The target is an endospore appendages core domain-containing protein from Bacillales, possibly just one domain of it. Its site is made mostly of strands and neighboring loops, with many aromatic and aliphatic side chains. The binder is a helical miniprotein of 86 residues.

Target sequence: MSCNNCCPDEGNGMAGIPILTDKFCGYFEVICNNQANDDRFVWQSIQQLVTFPVAGTVTISYEGGCANNLTVNLRLGGKAGIIVGVLTIPDQPGSNPNSQSITVQQFDTLEIICAGTGANTCIGEYCLNIHYPSPFNT

Starting binder sequence: SIEERKKRVLERMAEAKKKLIEKLGKRSKGNHFGIYIMGRIFLRYYEVIIEHVKTEEELKKYVEEFKEKMKIILGDDFDEEVFKLD

Computed backbone of the complex, before any changes:
Amino acid sequence: MSCNNCCPDEGNGMAGIPILTDKFCGYFEVICNNQANDDRFVWQSIQQLVTFPVAGTVTISYEGGCANNLTVNLRLGGKAGIIVGVLTIPDQPGSNPNSQSITVQQFDTLEIICAGTGANTCIGEYCLNIHYPSPFNT
Amino acid sequence: SIEERKKRVLERMAEAKKKLIEKLGKRSKGNHFGIYIMGRIFLRYYEVIIEHVKTEEELKKYVEEFKEKMKIILGDDFDEEVFKLD
């Protein structure tokens, strides 16, 4: 039949360059009424003009605090970047923590807003299942 | 040889990774874990780069680039001795 595949060209040699995948889980503790406080930015891949956006899934488990609803923003473009994902997680005192996940194609900032009054904190767990190009992905 | 220098650099990066885990990997308050995550990502990213380096000029370039990135990421937690890779 056709011999178009007799001399396969892998193109520019970029096919199959690995995507790196990592999973990180940690705890957050952010202050109450932190809507204008930098402690709301629990993870950033941008620092001083270094940009490193990732694809992935963020899972947040809200273990409790002063906010009736914990707001989680995924941003692209740093602390002032556009919001590309939002979770609103109700507090569930006296039972298992509420947990929600969201998957986005690119983000570089994880923001956790604890919009409640008091002298305490909002606490919980976050997991990042992230994917980013290896240095040789172009 | 370049392969011997790459091996030594990668061994020291593995030691730096152990120290990063020991110092920051068990802390979970505020942005400390975020700093730890970025340190781990950049360690892995530059391990991949250094594994593919072919010249001593490239090796020196990327070792210095990695060190500068780690200074920015770790801030006050950066230890010059831990990241002396060559």

All structures and outcomes here are computed, and none has been confirmed by experiment.

At the start, the binder's second helix lies along the site, from Phe33 against target Tyr126 to His52 against target Phe136. Every change is made in the binder, and each mutant is built on and compared with the reference, the best design so far.

Q: What happens when we change isoleucine 37 to leucine and isoleucine 41 to phenylalanine, both in the second helix?

A: The mutant comes out far behind in the prediction. Both isoleucines rested on target Phe24, with Ile37 also meeting target Trp43 and Ile41 meeting target Phe52, Ile130 and Tyr132. The mutant cannot be placed reliably. Since both replacements are hydrophobic, shape may matter as much as greasiness here.

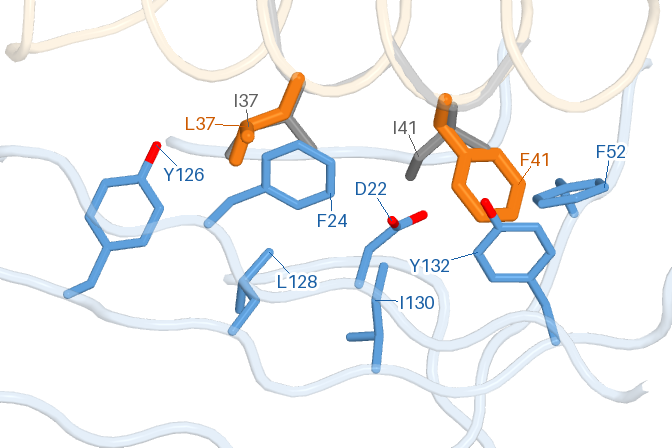
Isoleucine 37 to leucine and isoleucine 41 to phenylalanine, overlaid on the earlier pose, with old side chains gray, new ones orange and target residues, including Phe24 and Ile130, blue. Dashes in these pictures mark polar contacts in a single prediction; only those that persist from model to model count as bonds in the text.

Q: How about methionine 38 to asparagine with histidine 52 to arginine, along the same helix?

A: This pair is predicted to stabilize the complex greatly, and it becomes the reference. Met38 lay against target Trp43, Gln44 and Ser45. Asn38 hydrogen bonds to target Trp43 and the Gln44 backbone and touches Ile46, while binder position 52 stays on target Phe136. The binder shifts, moving its Phe33 toward target Phe28 and Val42. A short amide finding polar partners is a plausible cause, though neither change is tested alone.

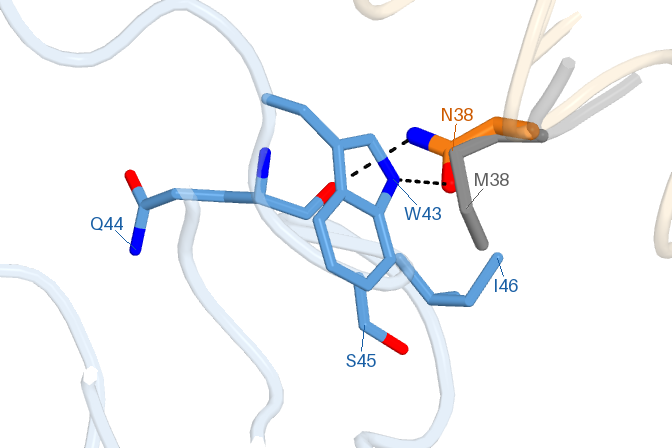
Methionine 38 to asparagine, beside target Trp43, Gln44, Ser45 and Ile46.

Q: Suppose we change two aromatics, phenylalanine 33 to isoleucine and tyrosine 45 to arginine?

A: The prediction puts this mutant far behind. Phe33 sat among target Phe28, Val42, Trp43, Leu110 and Tyr126, whereas Ile33 finds no lasting partner. Binder position 45 leaves target Pro135 for Tyr27 and salt bridges with Glu63 and Glu125. Those bridges belong to a different pose and apparently do not repay what is lost.

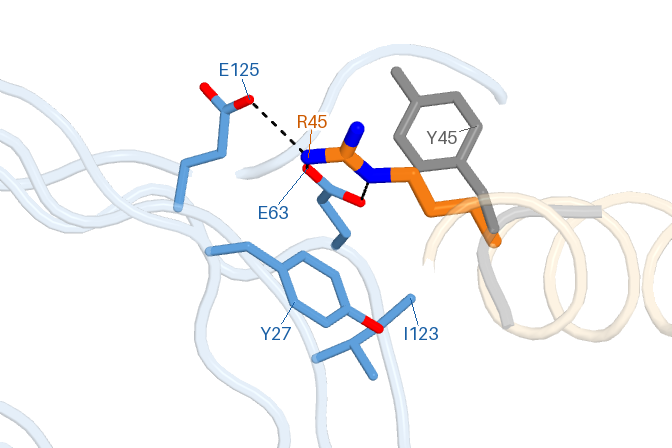
Tyrosine 45 to arginine near target Tyr27, Glu63 and Glu125, with the old binder overlaid on the new pose.

Q: What of phenylalanine 33 to arginine with phenylalanine 42 to leucine?

A: It comes out ahead in the prediction, and both changes are kept. Arg33 gives up the ring's packing and holds nothing steadily. Leu42 only grazes target Val50, where Phe42 leaned on target Leu49. Elsewhere, binder Lys69 gains a hydrogen bond to the target's Leu49 backbone, and binder Arg44 meets target Asp22. The changed residues' own contacts do not explain the gain.

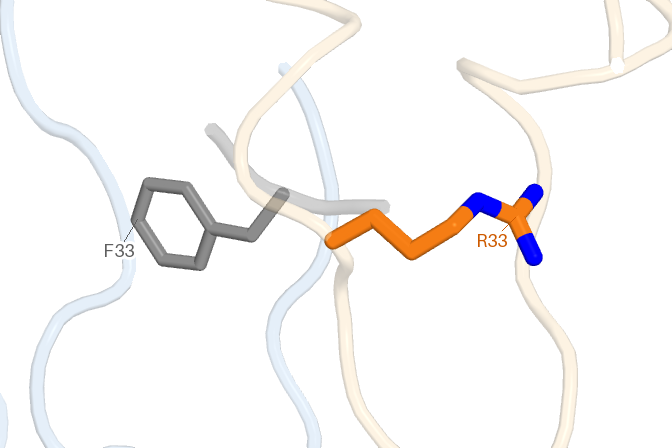
Phenylalanine 33 to arginine, with the old binder overlaid on the new pose and no target residue near enough to draw.

Q: Now take histidine 32 to isoleucine, in the loop before the second helix, and arginine 44 to tyrosine. What follows?

A: They are predicted to destabilize the complex severely. Position 32 loses a faint touch on target Tyr27. Tyr44 still meets target Asp22 and adds Leu20, but it has no positive charge to offer that acid, which may be part of the cost.

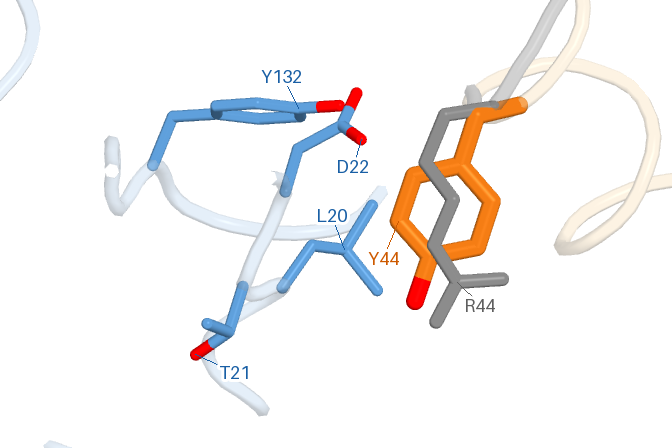
Arginine 44 to tyrosine, beside target Leu20 and Asp22.

Q: Where do arginine 33 to alanine and arginine 52 to histidine leave us?

A: Ahead in the prediction, with a new reference. Ala33 settles against target Tyr126, where arginine had no stable contact, and the restored His52 stays on target Phe136. Binder Ile41 picks up target Thr51, and binder Tyr45 picks up target Tyr132. A methyl group may fit beside the aromatic ring more easily than a long charged chain, although the credit cannot be divided.

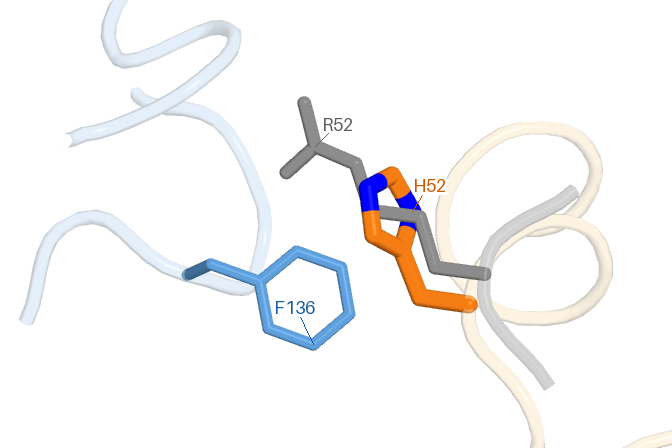
Arginine 52 to histidine, beside target Phe136.

Q: What do lysine 29 to tyrosine, in the loop, and tyrosine 45 to arginine do together?

A: They are predicted to destabilize the complex. Position 29 loses its light contact with target Glu29. Arg45 keeps the tyrosine's contacts with target Tyr132 and Pro135 and hydrogen bonds to the backbone of Pro133 and Ser134, but leaves Val50. Meanwhile binder Gly30 and Gly34 lose their hydrogen bonds to target Glu29 and Val42, so losses at one end may outweigh gains at the other.

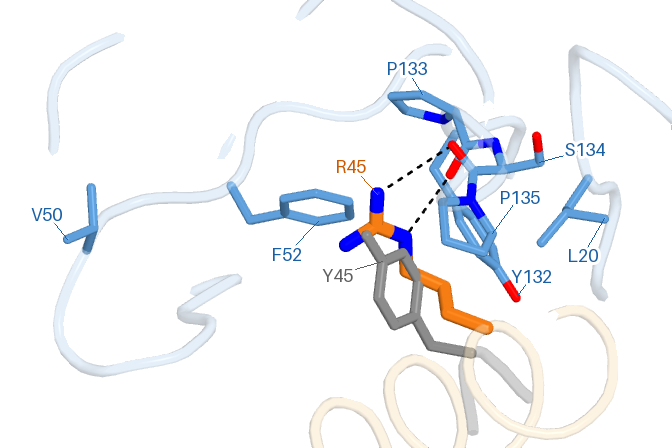
Tyrosine 45 to arginine, among target Tyr132, Pro133, Ser134 and Pro135.

Q: And glycine 25 to serine, in the first helix, with tyrosine 36 to methionine, in the second?

A: This mutant falls behind in the prediction. Gly25 skimmed target Cys25, Gly26 and Tyr27, and serine brushes only the last. Met36 keeps the contact with target Phe24. Binder Gly30 loses its hydrogen bond and binder Tyr45 leaves target Tyr132, but the contacts single out neither change.

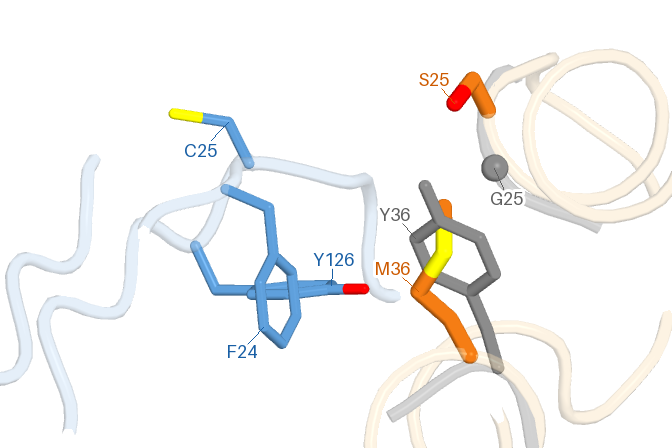
Tyrosine 36 to methionine and glycine 25 to serine, near target Phe24, Cys25 and Tyr126.

Q: How does isoleucine 41 to methionine fare alongside isoleucine 72 to glutamate, in the third helix?

A: The pair is predicted to destabilize the complex. Met41 keeps target Ile130 but trades Thr51 and Tyr132 for Trp43. Ile72 lay on target Leu49, while Glu72 merely brushes target Gln48. A carboxylate is a poor partner for leucine, so lost hydrophobic packing is a likely contributor.

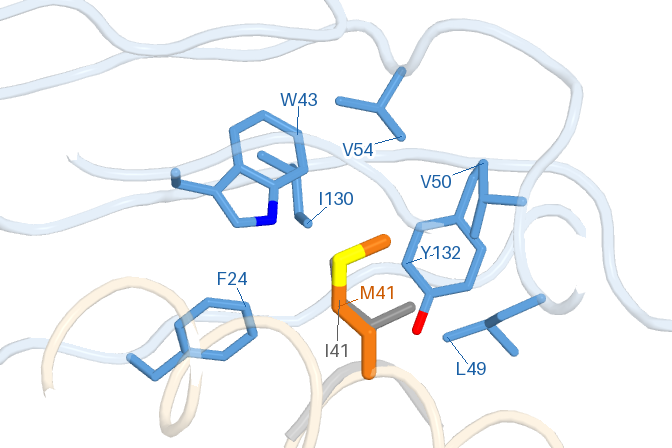
Isoleucine 41 to methionine, among target Trp43, Ile130 and Tyr132.

Q: What would you expect from lysine 29 to arginine and arginine 40 to alanine?

A: The mutant lands far behind in the prediction. Arg29 lies against target Glu29 and Ile31, a fuller contact than lysine made, and Ala40 still touches target Phe24. However, binder Tyr36 leaves that ring and binder Ile37 leaves target Leu128. The long Arg40 side chain may help support this patch.

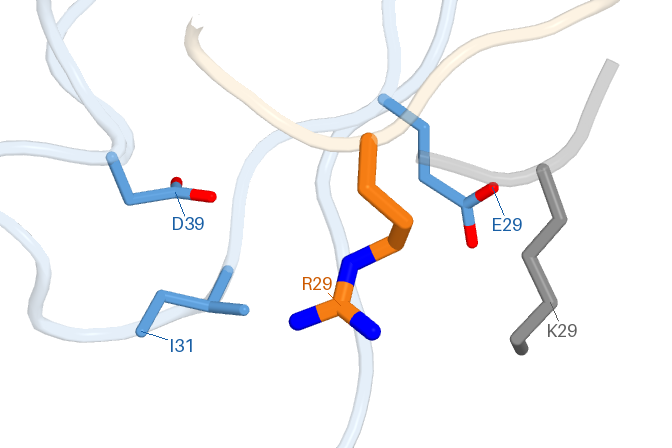
Lysine 29 to arginine near target Glu29, Ile31 and Asp39, with the old binder overlaid on the new pose.

Q: What if we change asparagine 38 to serine and arginine 40 to aspartate?

A: That is predicted to destabilize the complex heavily, and no trustworthy pose emerges. Serine may be too short for the hydrogen bonds Asn38 made to target Trp43 and Gln44. Aspartate replaces a long chain on target Phe24 with a negative charge that could repel target Asp22.

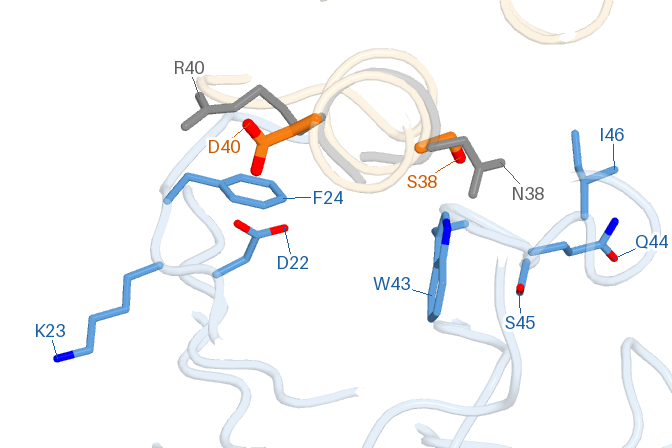
Asparagine 38 to serine and arginine 40 to aspartate, overlaid on the earlier pose near target Asp22, Phe24, Trp43 and Gln44.

Q: Consider isoleucine 37 to phenylalanine with asparagine 38 to valine. Which way does it go?

A: It comes out far behind in the prediction, again with its placement uncertain. Ile37 nestled among target Phe24, Trp43, Tyr126 and Leu128, where a phenyl ring may not fit. Valine, for its part, has no side-chain group to replace the hydrogen bonds of Asn38.

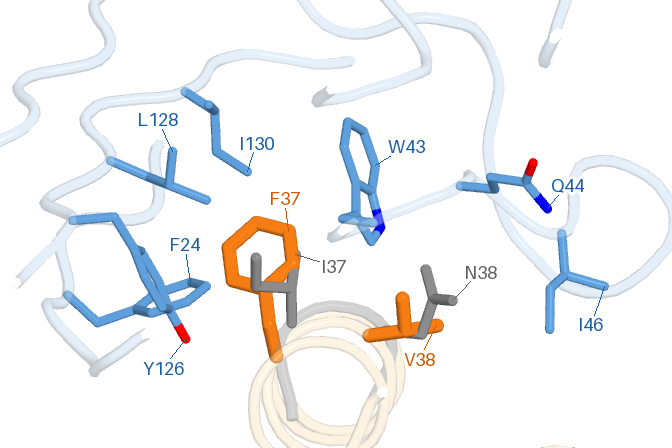
Isoleucine 37 to phenylalanine and asparagine 38 to valine, overlaid on the earlier pose near target Phe24, Trp43 and Leu128.

Q: How about arginine 44 to glutamine with lysine 69 to histidine, in the third helix?

A: These changes are predicted to destabilize the complex sharply. Arg44 lay against target Asp22 and Lys69 against target Leu49, and the mutant has no dependable pose from which to read new contacts. Both replacements lose reach and positive charge, either of which might matter.

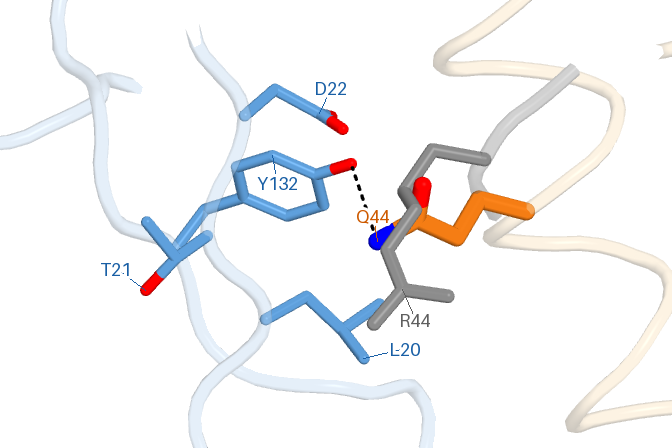
Arginine 44 to glutamine, near target Leu20, Asp22 and Tyr132.

Q: What comes of asparagine 31 to arginine, in the loop, with tyrosine 36 to methionine?

A: The prediction is about level, and the reference stays. Asn31 only skimmed the target, while Arg31 rests on target Glu29 and forms a salt bridge with Asp39. Met36 leaves target Phe24 and just reaches Tyr126. A gain and a loss may cancel, or both may be minor.

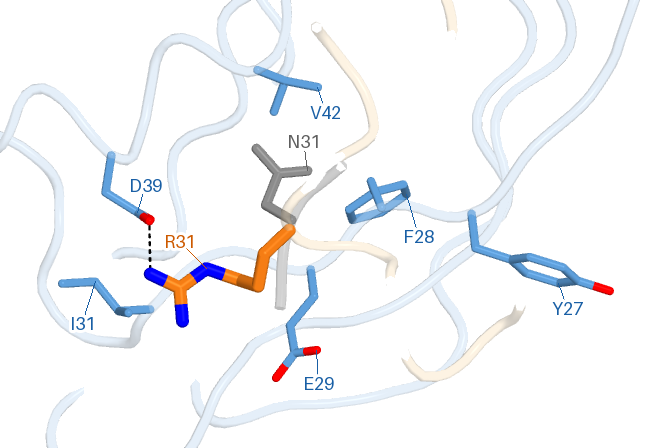
Asparagine 31 to arginine, near target Glu29 and Asp39.

Q: And tyrosine 36 to arginine with arginine 44 to lysine?

A: This mutant trails far behind in the prediction. Position 36 exchanges target Phe24 for glancing contacts with Gly26 and Tyr126, and position 44 moves from target Asp22 to Leu20. Binder Arg27 also loses its salt bridge to target Glu63. Positive charge alone may not suffice at 44, though Arg36 could equally be responsible.

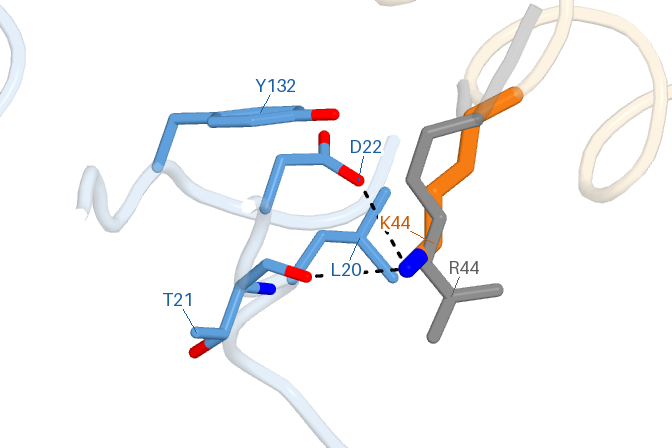
Arginine 44 to lysine, near target Leu20 and Asp22.

Q: Suppose we try arginine 40 to methionine and leucine 42 to asparagine?

A: Together they are predicted to destabilize the complex. Met40 stays on target Phe24, but binder Tyr36 leaves that ring, as it did in the mutant carrying Ala40. Position 42 moves from target Val50 to Leu49, setting a polar amide against a hydrocarbon side chain, probably a poor match.

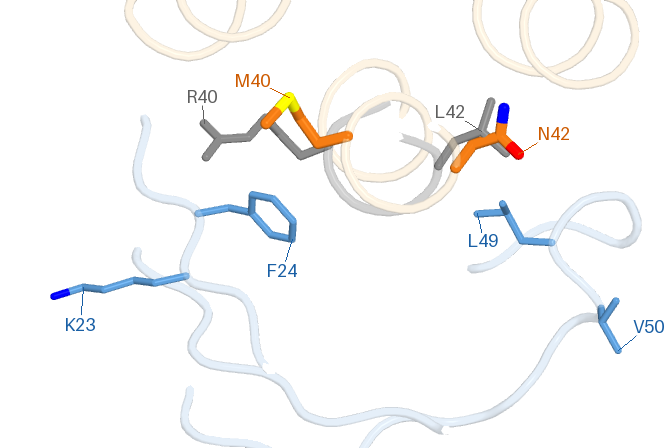
Arginine 40 to methionine and leucine 42 to asparagine, near target Phe24, Leu49 and Val50.

Q: What happens with alanine 33 to isoleucine and histidine 52 to glutamate?

A: The mutant comes out behind in the prediction. Ile33 keeps target Tyr126 and adds Phe28 and Val42, and Glu52 remains on target Phe136. The binder's loop contacts rearrange, with Ser28 engaging while Arg27 loses target Tyr27 and Glu63. Extra bulk at 33 may disturb that loop, though the new charge at 52 could also cost something.

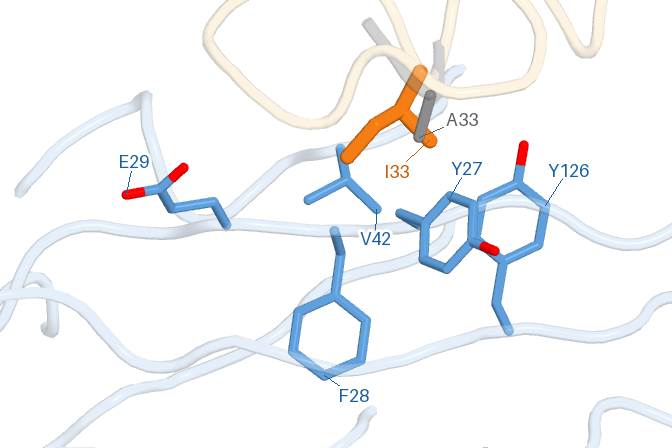
Alanine 33 to isoleucine, among target Phe28, Val42 and Tyr126.

Q: How do leucine 24 to phenylalanine, in the first helix, and lysine 29 to tyrosine compare with the reference?

A: They roughly tie with it in the prediction and are not kept. Binder position 24 has no consistent target contact either way, and Tyr29 grazes target Glu29 as lysine did. This tolerance suggests that Arg45 was the costlier partner in the earlier mutant with Tyr29.

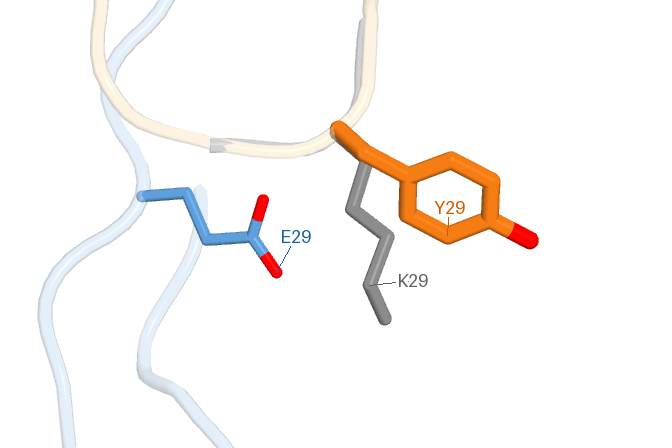
Lysine 29 to tyrosine, beside target Glu29.

Q: What about alanine 33 to tyrosine with lysine 69 to tryptophan?

A: They are predicted to destabilize the complex greatly. Tyr33 keeps target Tyr126, spreads over Phe24, Cys25 and Gly26, and hydrogen bonds to the Cys25 backbone. Position 69 leaves target Leu49 for Ile46 and Gln48. Binder Gly30 and Gly34 lose their hydrogen bonds, suggesting that the added bulk displaces the binder's backbone.

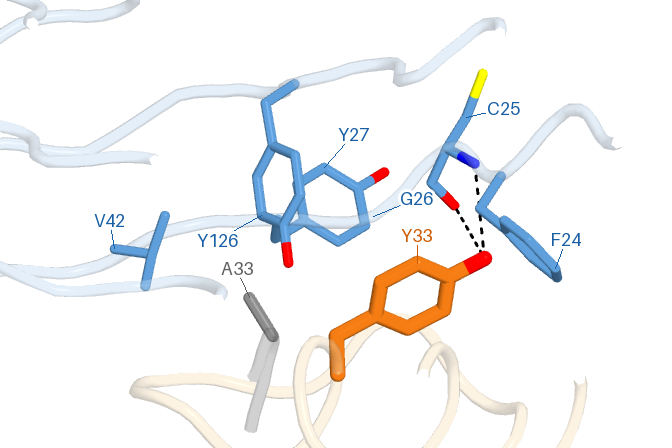
Alanine 33 to tyrosine, near target Phe24, Cys25, Gly26 and Tyr126.

The best design overall carries phenylalanine 33 to alanine, methionine 38 to asparagine and phenylalanine 42 to leucine. It comes out far ahead of the start in the prediction, with a confidently modelled interface.

Final binder sequence: SIEERKKRVLERMAEAKKKLIEKLGKRSKGNHAGIYINGRILLRYYEVIIEHVKTEEELKKYVEEFKEKMKIILGDDFDEEVFKLD

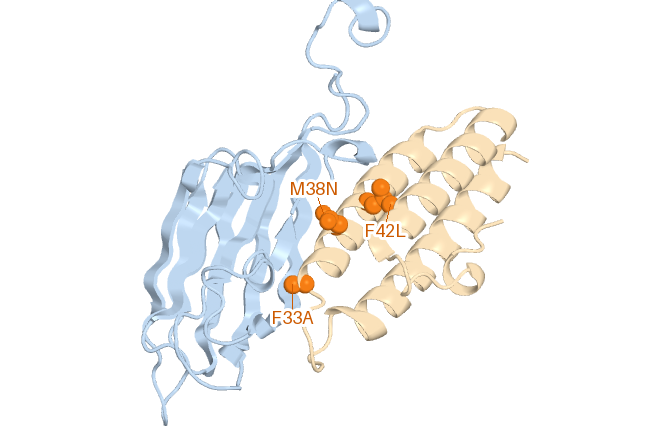
The whole final complex, with the target pale blue, the binder pale orange and the side chains that differ from the start as orange spheres.

Because the changes came in pairs, what this target wants at any single position is an inference. The predictions favor a helix with a closely fitted hydrophobic middle: Ile37 among target Phe24, Trp43, Tyr126 and Leu128, and Ile41 against target Ile130 and Tyr132. Farther along, binder Tyr45, Val48, Ile49 and His52 cover the target loop around Pro135 and Phe136. Binder Leu42 meets target Val50, while Lys69, Ile72 and Ile73 of the third helix offer aliphatic surface to target Leu49.

Around that core, the predictions favor asparagine at binder position 38 to hydrogen bond with target Trp43 and Gln44, and arginines at 40 and 44 beside target Phe24 and Asp22. They favor a small residue at 33, which may let binder Gly30 and Gly34 approach closely enough for backbone hydrogen bonds. They disfavor aromatic rings at 37 and 41, arginine at 45, replacement of Arg40 or Arg44, and polar groups in place of Leu42 or Ile72. Above all, they warn against adding a local contact at the expense of the fit along the whole helix.